The binding site on this target poses a mixed chemical problem: a greasy, partly aromatic helical surface is dotted with acidic side chains and edged by a few basic ones. A binder has to cover the nonpolar part without leaving charges stranded, and meet the charged part without placing like against like. The target is a metal-dependent transcriptional regulator from Clostridium, possibly only one domain of it, and the binder is a small helical protein of 84 residues. Everything said here about structure and binding comes from computer modelling; it is plausible, but no experiment has checked it.

Target sequence: MQLSKSQAHYIKAIYELSLDRGSVRVIDIANKLSVSKASASLAVSRLTSKGLLFRDLQRRVFLTQIGEREVIRLLDKFELLLWLLVTILGVNSEAAKQDACSMTYLLSKESICAICCFIKKEAYERSLCIRCPVTSQVCCQSISG
Starting binder sequence: QSAEWLTIAGMIAQLIPDPKARAKVRLALLNSTDPEKPLAVARKEFKDVNPEYVERLIQLAFNADDPEAREEARRVYEEGLARQ

Backbone model:
């Protein structure tokens, strides 16, 4: 599923809030992201129409199963790119976080797969494994995420 | 978040086979400057299974600059892998 940078930030924020509390409301999202309640409400409506969120009668916001999977994929990509930039390339951690965040939704599946395979080889030589955000049948042989 | 921290974070992820639990713990680690919240998340996610190796690695991750902590993290990780 293709998400804008803004939509990815919203769905990630909603996931984070749901870990701290059992329910999430639009005001909680607005406060966390430092945006207006109107902006947060619009973003929630758009993500709901994509099938990533749903609301109950008490106006609590929830991730659907699809929404949760999308967040997990975004986090896997972010961690993969962060590992590449910091551990392999030696990029400063603050710059790496910013770049990994930006790269997460710019890179094609093919590029992410190639990075995963490269890092898997490096991790094998260092006795570490990083979860590939793409399925194992793409290019990661016996390691799956 | 240093290369040393990321190494221990990778060890933690390897010891959590369930993708949902893994994502929750990883997110808590990324958003924290101390182990308190990541530990609380791990305990909630593993209430039916003893997470002792994961909890110890979480504590060590926030002390990753210490070579003794990194050495202990390696030992804990190897034990956790052997017990899976």
């Amino acid at each position: 599923m293709q998400l804008s940078k803004s939509q990815a930030h919203y769905i990630k924020a909603i996931y984070e809030l749901s870990l701290d509390r059992g329910s999430v409301r639009v005001i909680d999202i607005a406060n966390k992201l430092s945006v207006s309640k109107a902006s947060a409400s619009l973003a929630v409506s758009r993500l709901t129409s994509k099938g990533l969120l749903f609301r109950d009668l008490q106006r609590r916001v929830f991730l659907t199963q699809i929404g949760e999977r999308e967040v997990i994929r975004l986090l896997d990509k972010f961690e993969l790119l962060l590992w590449l930039l910091v551990t392999i390339l030696g990029v400063n951690s603050e710059a790496a976080k910013q770049d990994a965040c930006s790269m997460t939704y710019l890179l094609s599946k093919e590029s992410i797969c190639a990075i995963c395979c490269f890092i898997k080889k490096e991790a094998y030589e260092r006795s570490l494994c990083i979860r590939c955000p793409v399925t194992s049948q793409v290019c990661c042989q016996s390691i799956s995420g | 978040q240093s290369a040393e921290w990321l190494t221990i974070a990778g060890m933690i992820a390897q010891l959590i086979p369930d993708p949902k639990a893994r994502a929750k713990v990883r997110l808590a680690l990324l958003n924290s400057t101390d182990p308190e919240k990541p530990l609380a998340v791990a305990r909630k996610e593993f209430k039916d299974v003893n997470p002792e190796y994961v909890e110890r690695l979480i504590q060590l991750a926030f002390n990753a600059d210490d070579p003794e902590a990194r050495e202990e993290a390696r030992r804990v990780y190897e034990e956790g892998l052997a017990r899976q």

On the target, the nonpolar surface includes L19, I72, L75, F78, L82, W83 and V86. The acids E16, E68, D76 and E79 lie among these residues, while K97 and R131 supply positive charge. In the starting model, helices 1 and 2 of the binder do most of the work. Binder L6 lies against target L82 and V86, binder L27 nestles among Y15, E16, L19 and L75, and binder K20 and R26 form salt bridges with E68 and E79. Each round below makes its substitutions in the parent sequence, meaning the best design so far.

Problem: Is predicted binding to the target preserved, improved, or reduced following R26K, in the middle of binder helix 2?

Solution: Preserved, or close to it, so the parent sequence stays as it was. The original arginine lies against target E79 and forms a salt bridge with it. The modelled lysine gives up that packing but pairs with both D76 and E79. Keeping the positive charge beside these acids probably explains why so little changes.

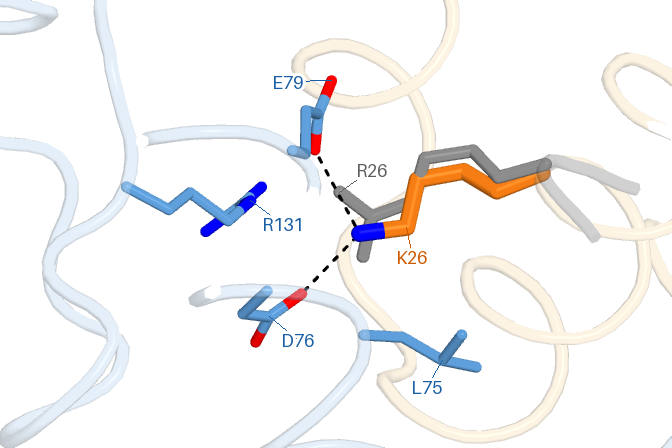
Close-up of R26K, with the old side chain in gray, the new one in orange and target residues L75, D76, E79 and R131 in blue. The close-ups each come from a single predicted structure, whose polar contacts are dashed; the text follows the consensus of the predictions, so the two can differ.

Problem: In what direction, if any, would K37A, on binder helix 3, move binding to the target?

Solution: No clear direction; predicted binding stays about where it was, and the parent sequence is kept. Lysine 37 forms a salt bridge with target D20, and alanine has no charge to replace it. The pose also shifts, which moves binder R22 away from the like charge of target R131. The salt bridge may simply contribute little, though the shift makes that hard to judge.

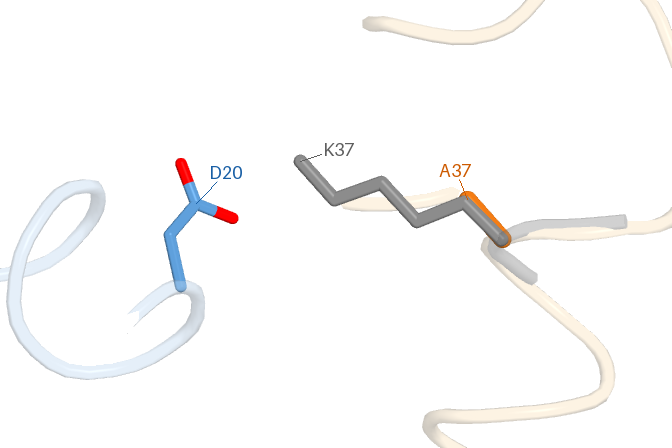
Close-up of K37A, with target residue D20.

Problem: What's the predicted binding outcome of R26M, which puts an uncharged side chain at position 26?

Solution: An improvement, and a plain one, so M26 enters the parent sequence. The salt bridge to target E79 is gone, yet methionine still rests against that residue. A flexible nonpolar side chain may suit this largely greasy surface better than a charged one, although the listed contacts alone don't show where the gain comes from.

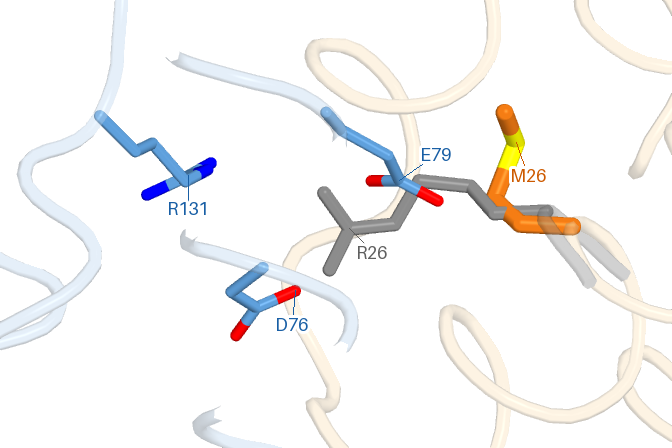
Close-up of R26M, with target residues D76, E79 and R131.

Problem: Quick q: does G10L/R74L, with one substitution on helix 1 and one on helix 5, make the binder bind the target better?

Solution: Yes, predicted binding goes up by a large margin, and both substitutions are carried forward. Glycine 10 has only a slight contact with target W83, whereas leucine 10 lies against E79, L82 and W83. R74 has no steady partner, and L74 gains just a light touch on L128. Binder K20 also picks up packing against target E68. The added nonpolar surface at position 10 is a likely contributor, but the two substitutions are never separated, so neither can take the credit.

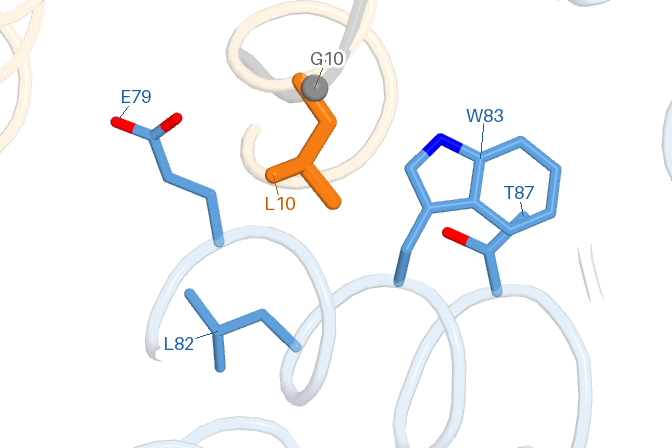
Close-up of G10L, with target residues E79, L82, W83 and T87.

Problem: Is predicted binding preserved, improved, or reduced following L27R, on binder helix 2?

Solution: Reduced, severely, so L27 stays. In the parent sequence this leucine sits against target Y15, E16 and L75. With arginine there, the model no longer settles on a trustworthy placement for the binder, so there are no new contacts to read. A likely reason is that a large charged side chain is a poor replacement for a nonpolar one in a mostly nonpolar pocket, even with an acid nearby.

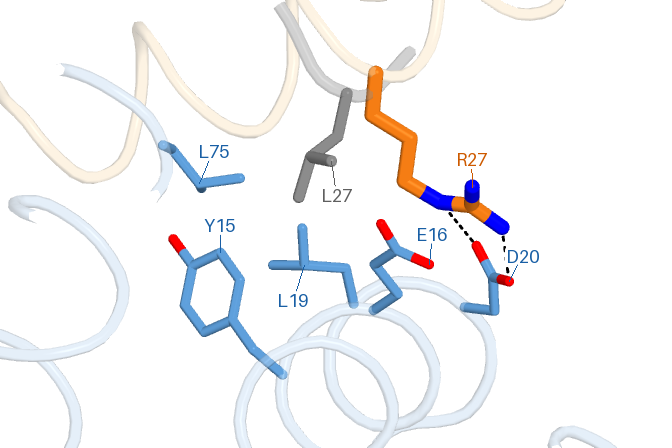
Close-up of L27R, with target residues Y15, E16, L19, D20 and L75.

Problem: In what direction, if any, would A23I/L74N, on helices 2 and 5, move binding to the target?

Solution: Downward, and far; the parent sequence is unchanged. Alanine 23 lies against target Y15, and leucine 74 lightly touches L128. The variant has no reliably predicted pose, so its contacts can't be compared. Isoleucine may be too bulky for the space alanine occupies, but asparagine arrives in the same round and the cause can't be assigned.

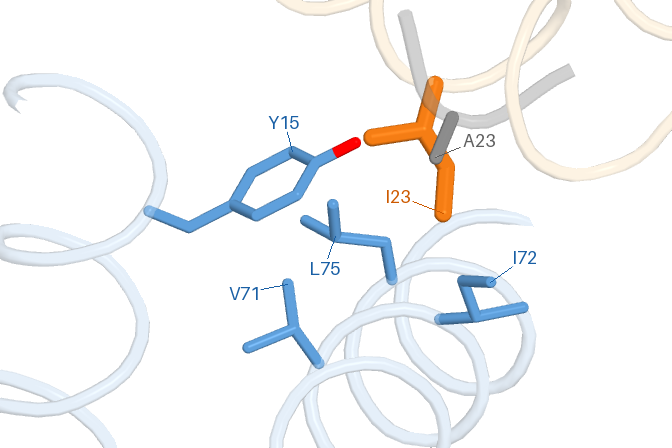
Close-up of A23I, with target residues Y15, V71, I72 and L75.

Problem: What's the predicted binding outcome of K37E/E78L, on helices 3 and 5?

Solution: A reduction, and the parent sequence stays. K37 gives up its salt bridge with target D20, and glutamate finds no steady partner. At position 78, a light contact with R126 and S127 becomes firmer packing against S127 alone. One plausible reason is that E37 brings negative charge towards acidic D20, but the two substitutions can't be told apart here.

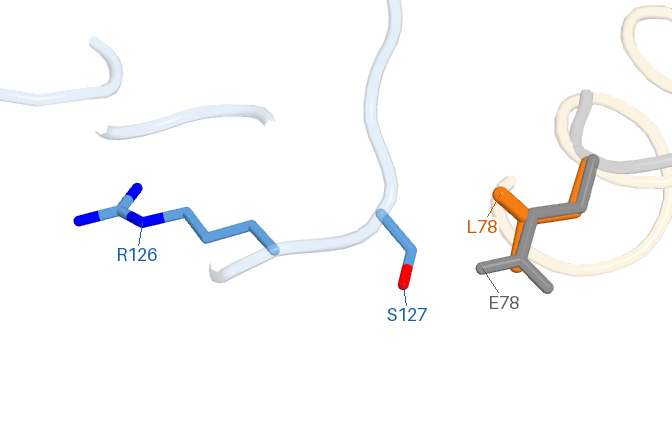
Close-up of E78L, with target residues R126 and S127.

Problem: Quick q: does I16L/A23Y, in the loop after helix 1 and on helix 2, make the binder bind the target better?

Solution: No, it is predicted to bind far worse, and neither substitution is kept. Isoleucine 16 only grazes target R131, while alanine 23 rests against Y15. Once again the model can't place the variant with confidence. The much larger tyrosine is the more drastic change and may crowd the interface, but the pairing with I16L leaves that unproven.

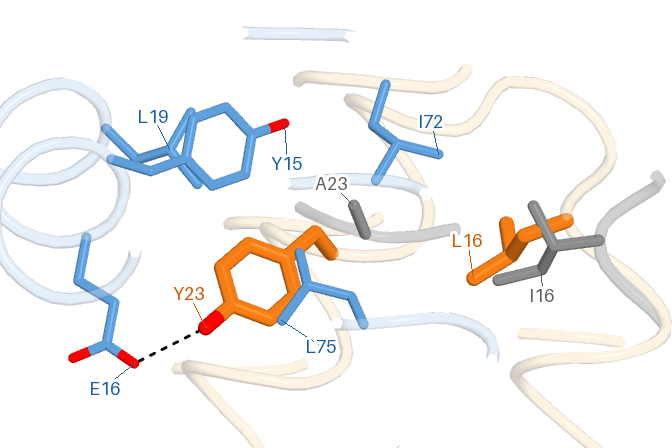
Close-up of A23Y and I16L, with target residues Y15, E16, L19, I72 and L75.

Problem: Is predicted binding preserved, improved, or reduced following T7E, on binder helix 1?

Solution: Reduced, so T7 remains. The threonine hydrogen-bonds to target T87. Glutamate replaces that bond with only loose contacts to V86, T87 and R126, and the hydrogen bond from the backbone of binder Q14 to R131 disappears as well. A longer, charged side chain is probably a poor match for a spot served by a small polar one.

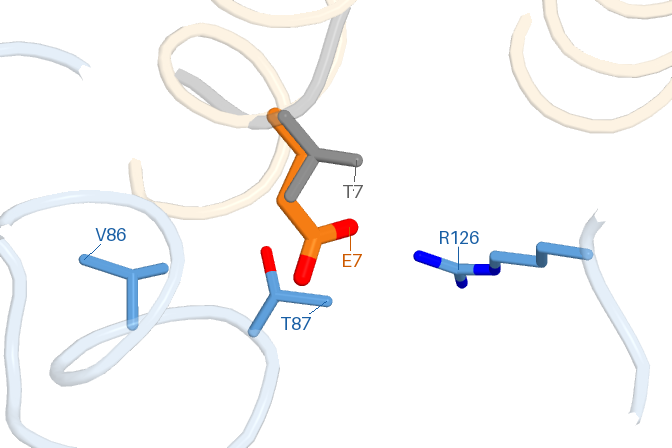
Close-up of T7E, with target residues V86, T87 and R126.

Problem: In what direction, if any, would L29V, on binder helix 2, move binding to the target?

Solution: Upward, plainly, and V29 joins the parent sequence. Leucine 29 has no steady target contact, while in the new model the backbone of V29 hydrogen-bonds to target K97. Elsewhere, T7 now packs against T87, M11 against W83, and Q14 hydrogen-bonds to E79. In exchange, Q14's backbone bond to R131, A23's contact with Y15 and K37's salt bridge with D20 are lost. The smaller side chain may let the binder settle differently, but the benefit looks indirect.

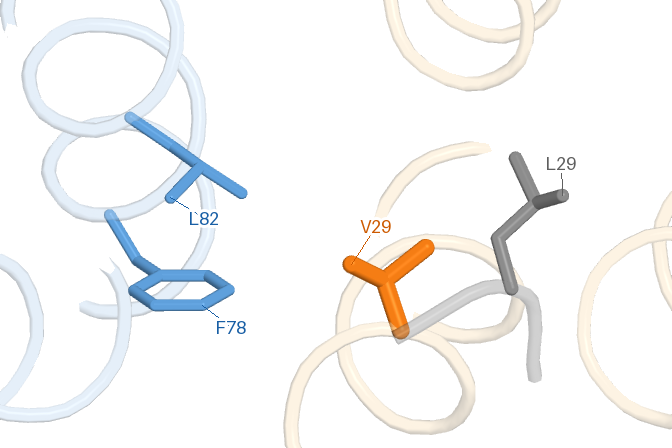
Close-up of L29V, with the old binder laid onto the new pose and target residues F78 and L82.

Problem: What's the predicted binding outcome of P19Q, at the start of helix 2?

Solution: A reduction, so proline stays. This is despite glutamine's own gains: proline only brushes target I72, while glutamine packs against I72 and T135 and hydrogen-bonds to D76. Contacts are reshuffled on helix 1, where L6 leaves V86 for K97, T7 no longer packs against T87, and M11 loses W83 as Q14 gains it. Those losses may outweigh the local gains, but the contacts don't settle the matter.

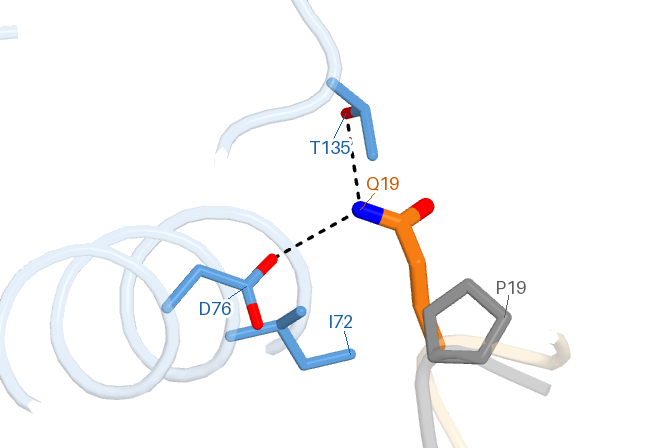
Close-up of P19Q, with target residues I72, D76 and T135.

Problem: Quick q: does L30M/E78K, on helices 2 and 5, make the binder bind the target better?

Solution: No, predicted binding stays about the same, and the parent sequence is kept. Leucine 30 sits against target F78 and C101; methionine keeps both and adds K12. At position 78, a slight contact with S127 and L128 shrinks to S127 alone. Swapping one flexible nonpolar side chain for another is a mild change, which probably explains the flat result at position 30.

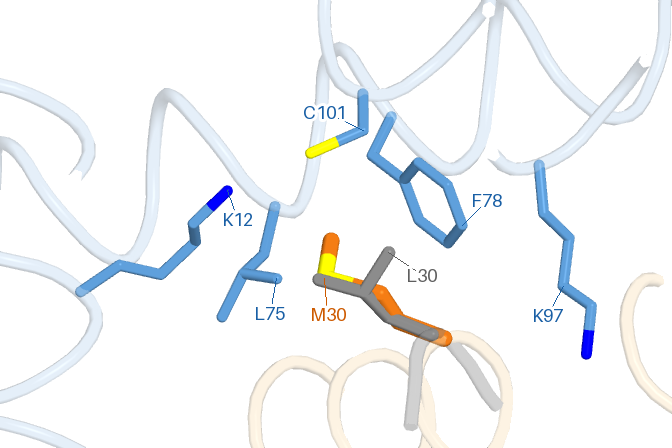
Close-up of L30M, with target residues K12, L75, F78, K97 and C101.

Problem: Is predicted binding preserved, improved, or reduced following M26R, which returns arginine to position 26 in the current parent sequence?

Solution: Reduced, so methionine stays. M26 lies against target F78 and E79. Arginine forms salt bridges with D76 and E79 and hydrogen-bonds to the backbone of L75, but loses F78. Further away, L6 loses V86 and T7 loses T87, while A3 and E4 gain contacts around S93 and E94. As before, new charge pairing doesn't seem to repay the loss of a nonpolar side chain here.

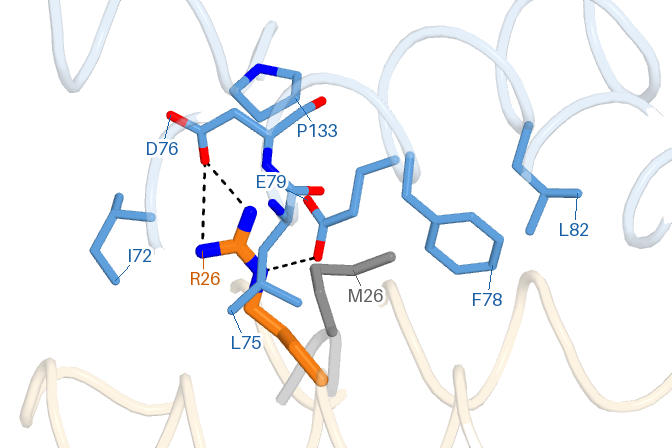
Close-up of M26R, with target residues I72, L75, D76, F78, E79, L82 and P133.

Problem: In what direction, if any, would L30M, this time on its own, move binding to the target?

Solution: No real direction; it is predicted to stay put, and L30 is retained. Methionine keeps F78, adds K12 and loses C101, while the side chain of Q14 drops its hydrogen bond to the backbone of R131. The similar size and greasiness of the two residues likely account for the small effect. Since the pair with E78K is also flat, E78K appears to add little.

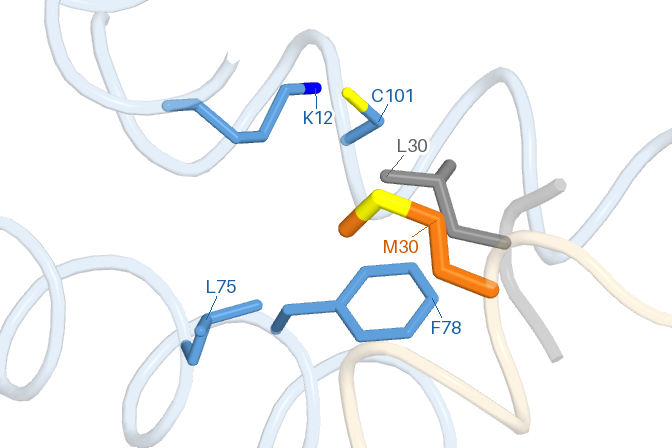
Close-up of L30M, with target residues K12, L75, F78 and C101.

Problem: What's the predicted binding outcome of M26Y, which places an aromatic ring at position 26?

Solution: A large reduction, so M26 is kept. Tyrosine packs against target L75, D76 and E79 but gives up F78, and neighbouring A23 loses L75. Q14 regains a backbone hydrogen bond to R131, which doesn't rescue the prediction. The rigid, bulkier ring probably fits less well than flexible methionine.

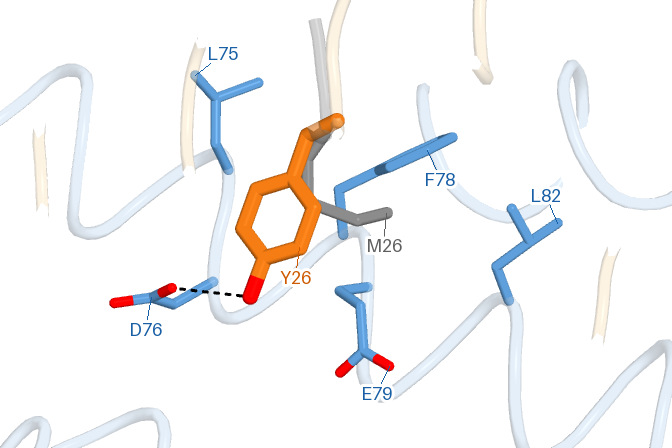
Close-up of M26Y, with target residues L75, D76, F78, E79 and L82.

Problem: Quick q: does P35E, on binder helix 3, make the binder bind the target better?

Solution: No, predicted binding stays about the same, and proline is kept. Neither residue has a steady target contact. The only listed change is elsewhere, where Q14 comes to rest against W83. A position this far from the target would be expected to matter little to the interface.

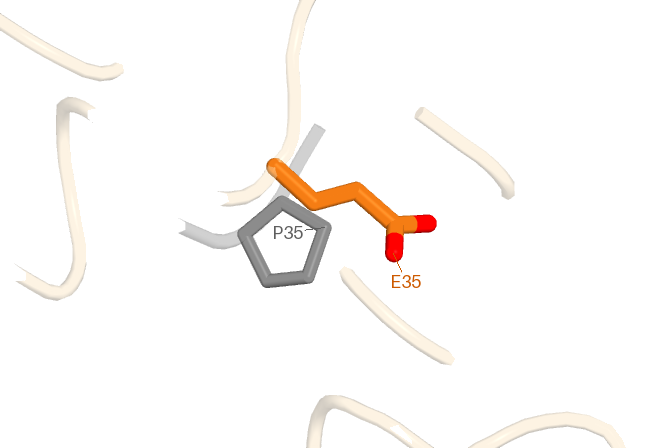
Close-up of P35E, where no target residue is close enough to be drawn.

Problem: Is predicted binding preserved, improved, or reduced following L6Q, on binder helix 1?

Solution: Reduced, drastically, so L6 stays. This leucine lies against target L82, V86 and S93, and with glutamine the model loses any dependable pose. A polar side chain is probably a poor partner for the nonpolar patch formed by L82 and V86.

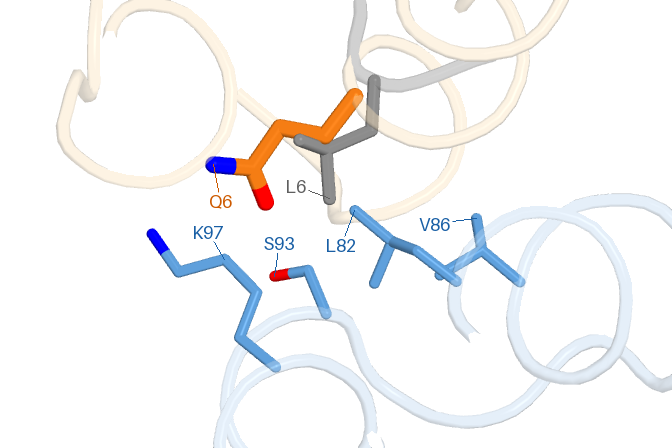
Close-up of L6Q, with the variant laid onto the earlier design's pose and target residues L82, V86, S93 and K97.

Problem: In what direction, if any, would R22D, on binder helix 2, move binding to the target?

Solution: Downward, by a lot, and the parent sequence stands. Arginine 22 has only slight contact with target D76 and E79, but aspartate sets a negative charge beside those two acids. Q14 also loses its hydrogen bonds to E79 and to the backbone of R131, and T7 loses its packing on T87. A regained salt bridge between K37 and D20 doesn't offset this. Repulsion between like charges is the likely reason.

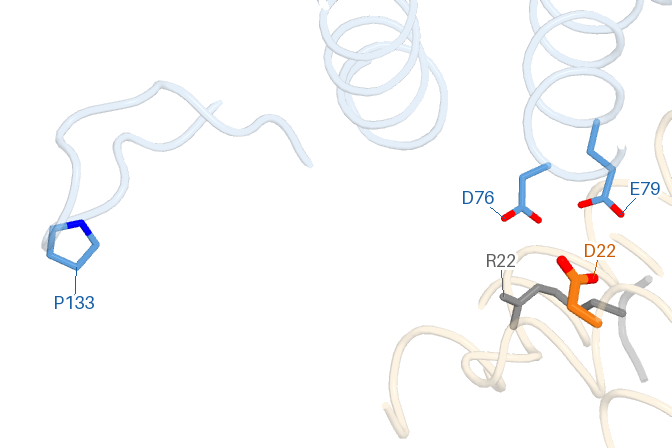
Close-up of R22D, with target residues D76, E79 and P133.

Problem: Which design is the overall best, and how does it compare with the start?

Solution: It is the parent sequence after L29V, carrying G10L, R26M, L29V and R74L. Its binding is predicted to be far better than that of the starting design, with a confidently modelled interface.

Final binder sequence: QSAEWLTIALMIAQLIPDPKARAKVMLAVLNSTDPEKPLAVARKEFKDVNPEYVERLIQLAFNADDPEAREEALRVYEEGLARQ

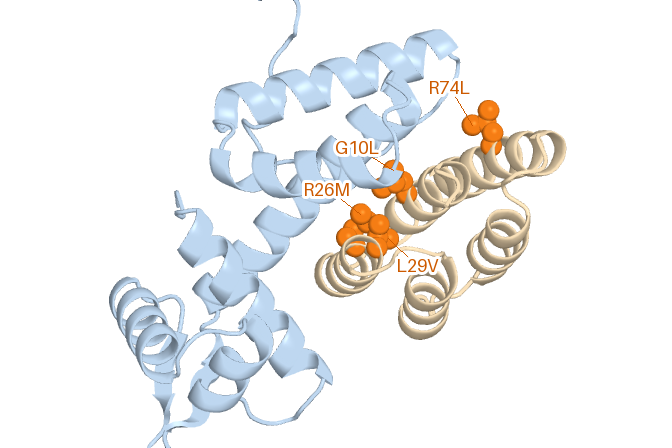
The whole final complex, with the target in pale blue, the binder in pale orange and the side chains that differ from the start as orange spheres.

Problem: What does this target want from a binder?

Solution: Above all, the predictions favor nonpolar side chains from helices 1 and 2. Position 6 calls for leucine against L82 and V86, and position 27 for leucine among Y15, E16 and L75; a polar or charged replacement there is predicted to be very costly. Position 30 accepts leucine or methionine near F78. Position 26 favors methionine over arginine and tyrosine, so neither extra salt bridges nor an aromatic ring is a good trade there. Leucine at position 10 looks useful against L82 and W83, though it was only tested together with R74L.

Polar contacts have a supporting role. A small threonine at position 7 suits T87 better than glutamate does, and Q14 can reach E79 and R131. Near D76 and E79, a negative charge at position 22 is best avoided. K20 pairs with E68 in the final model, but no substitution tests it.

Small residues deserve care as well. Valine is favored over leucine at position 29, and proline over glutamine at position 19. Alanine at position 23 is probably best left small, although both larger replacements came with a second substitution. Positions 35 and 37 look more tolerant: P35E and K37A change little, while K37E was tested only alongside E78L, in a pair that is predicted to weaken binding.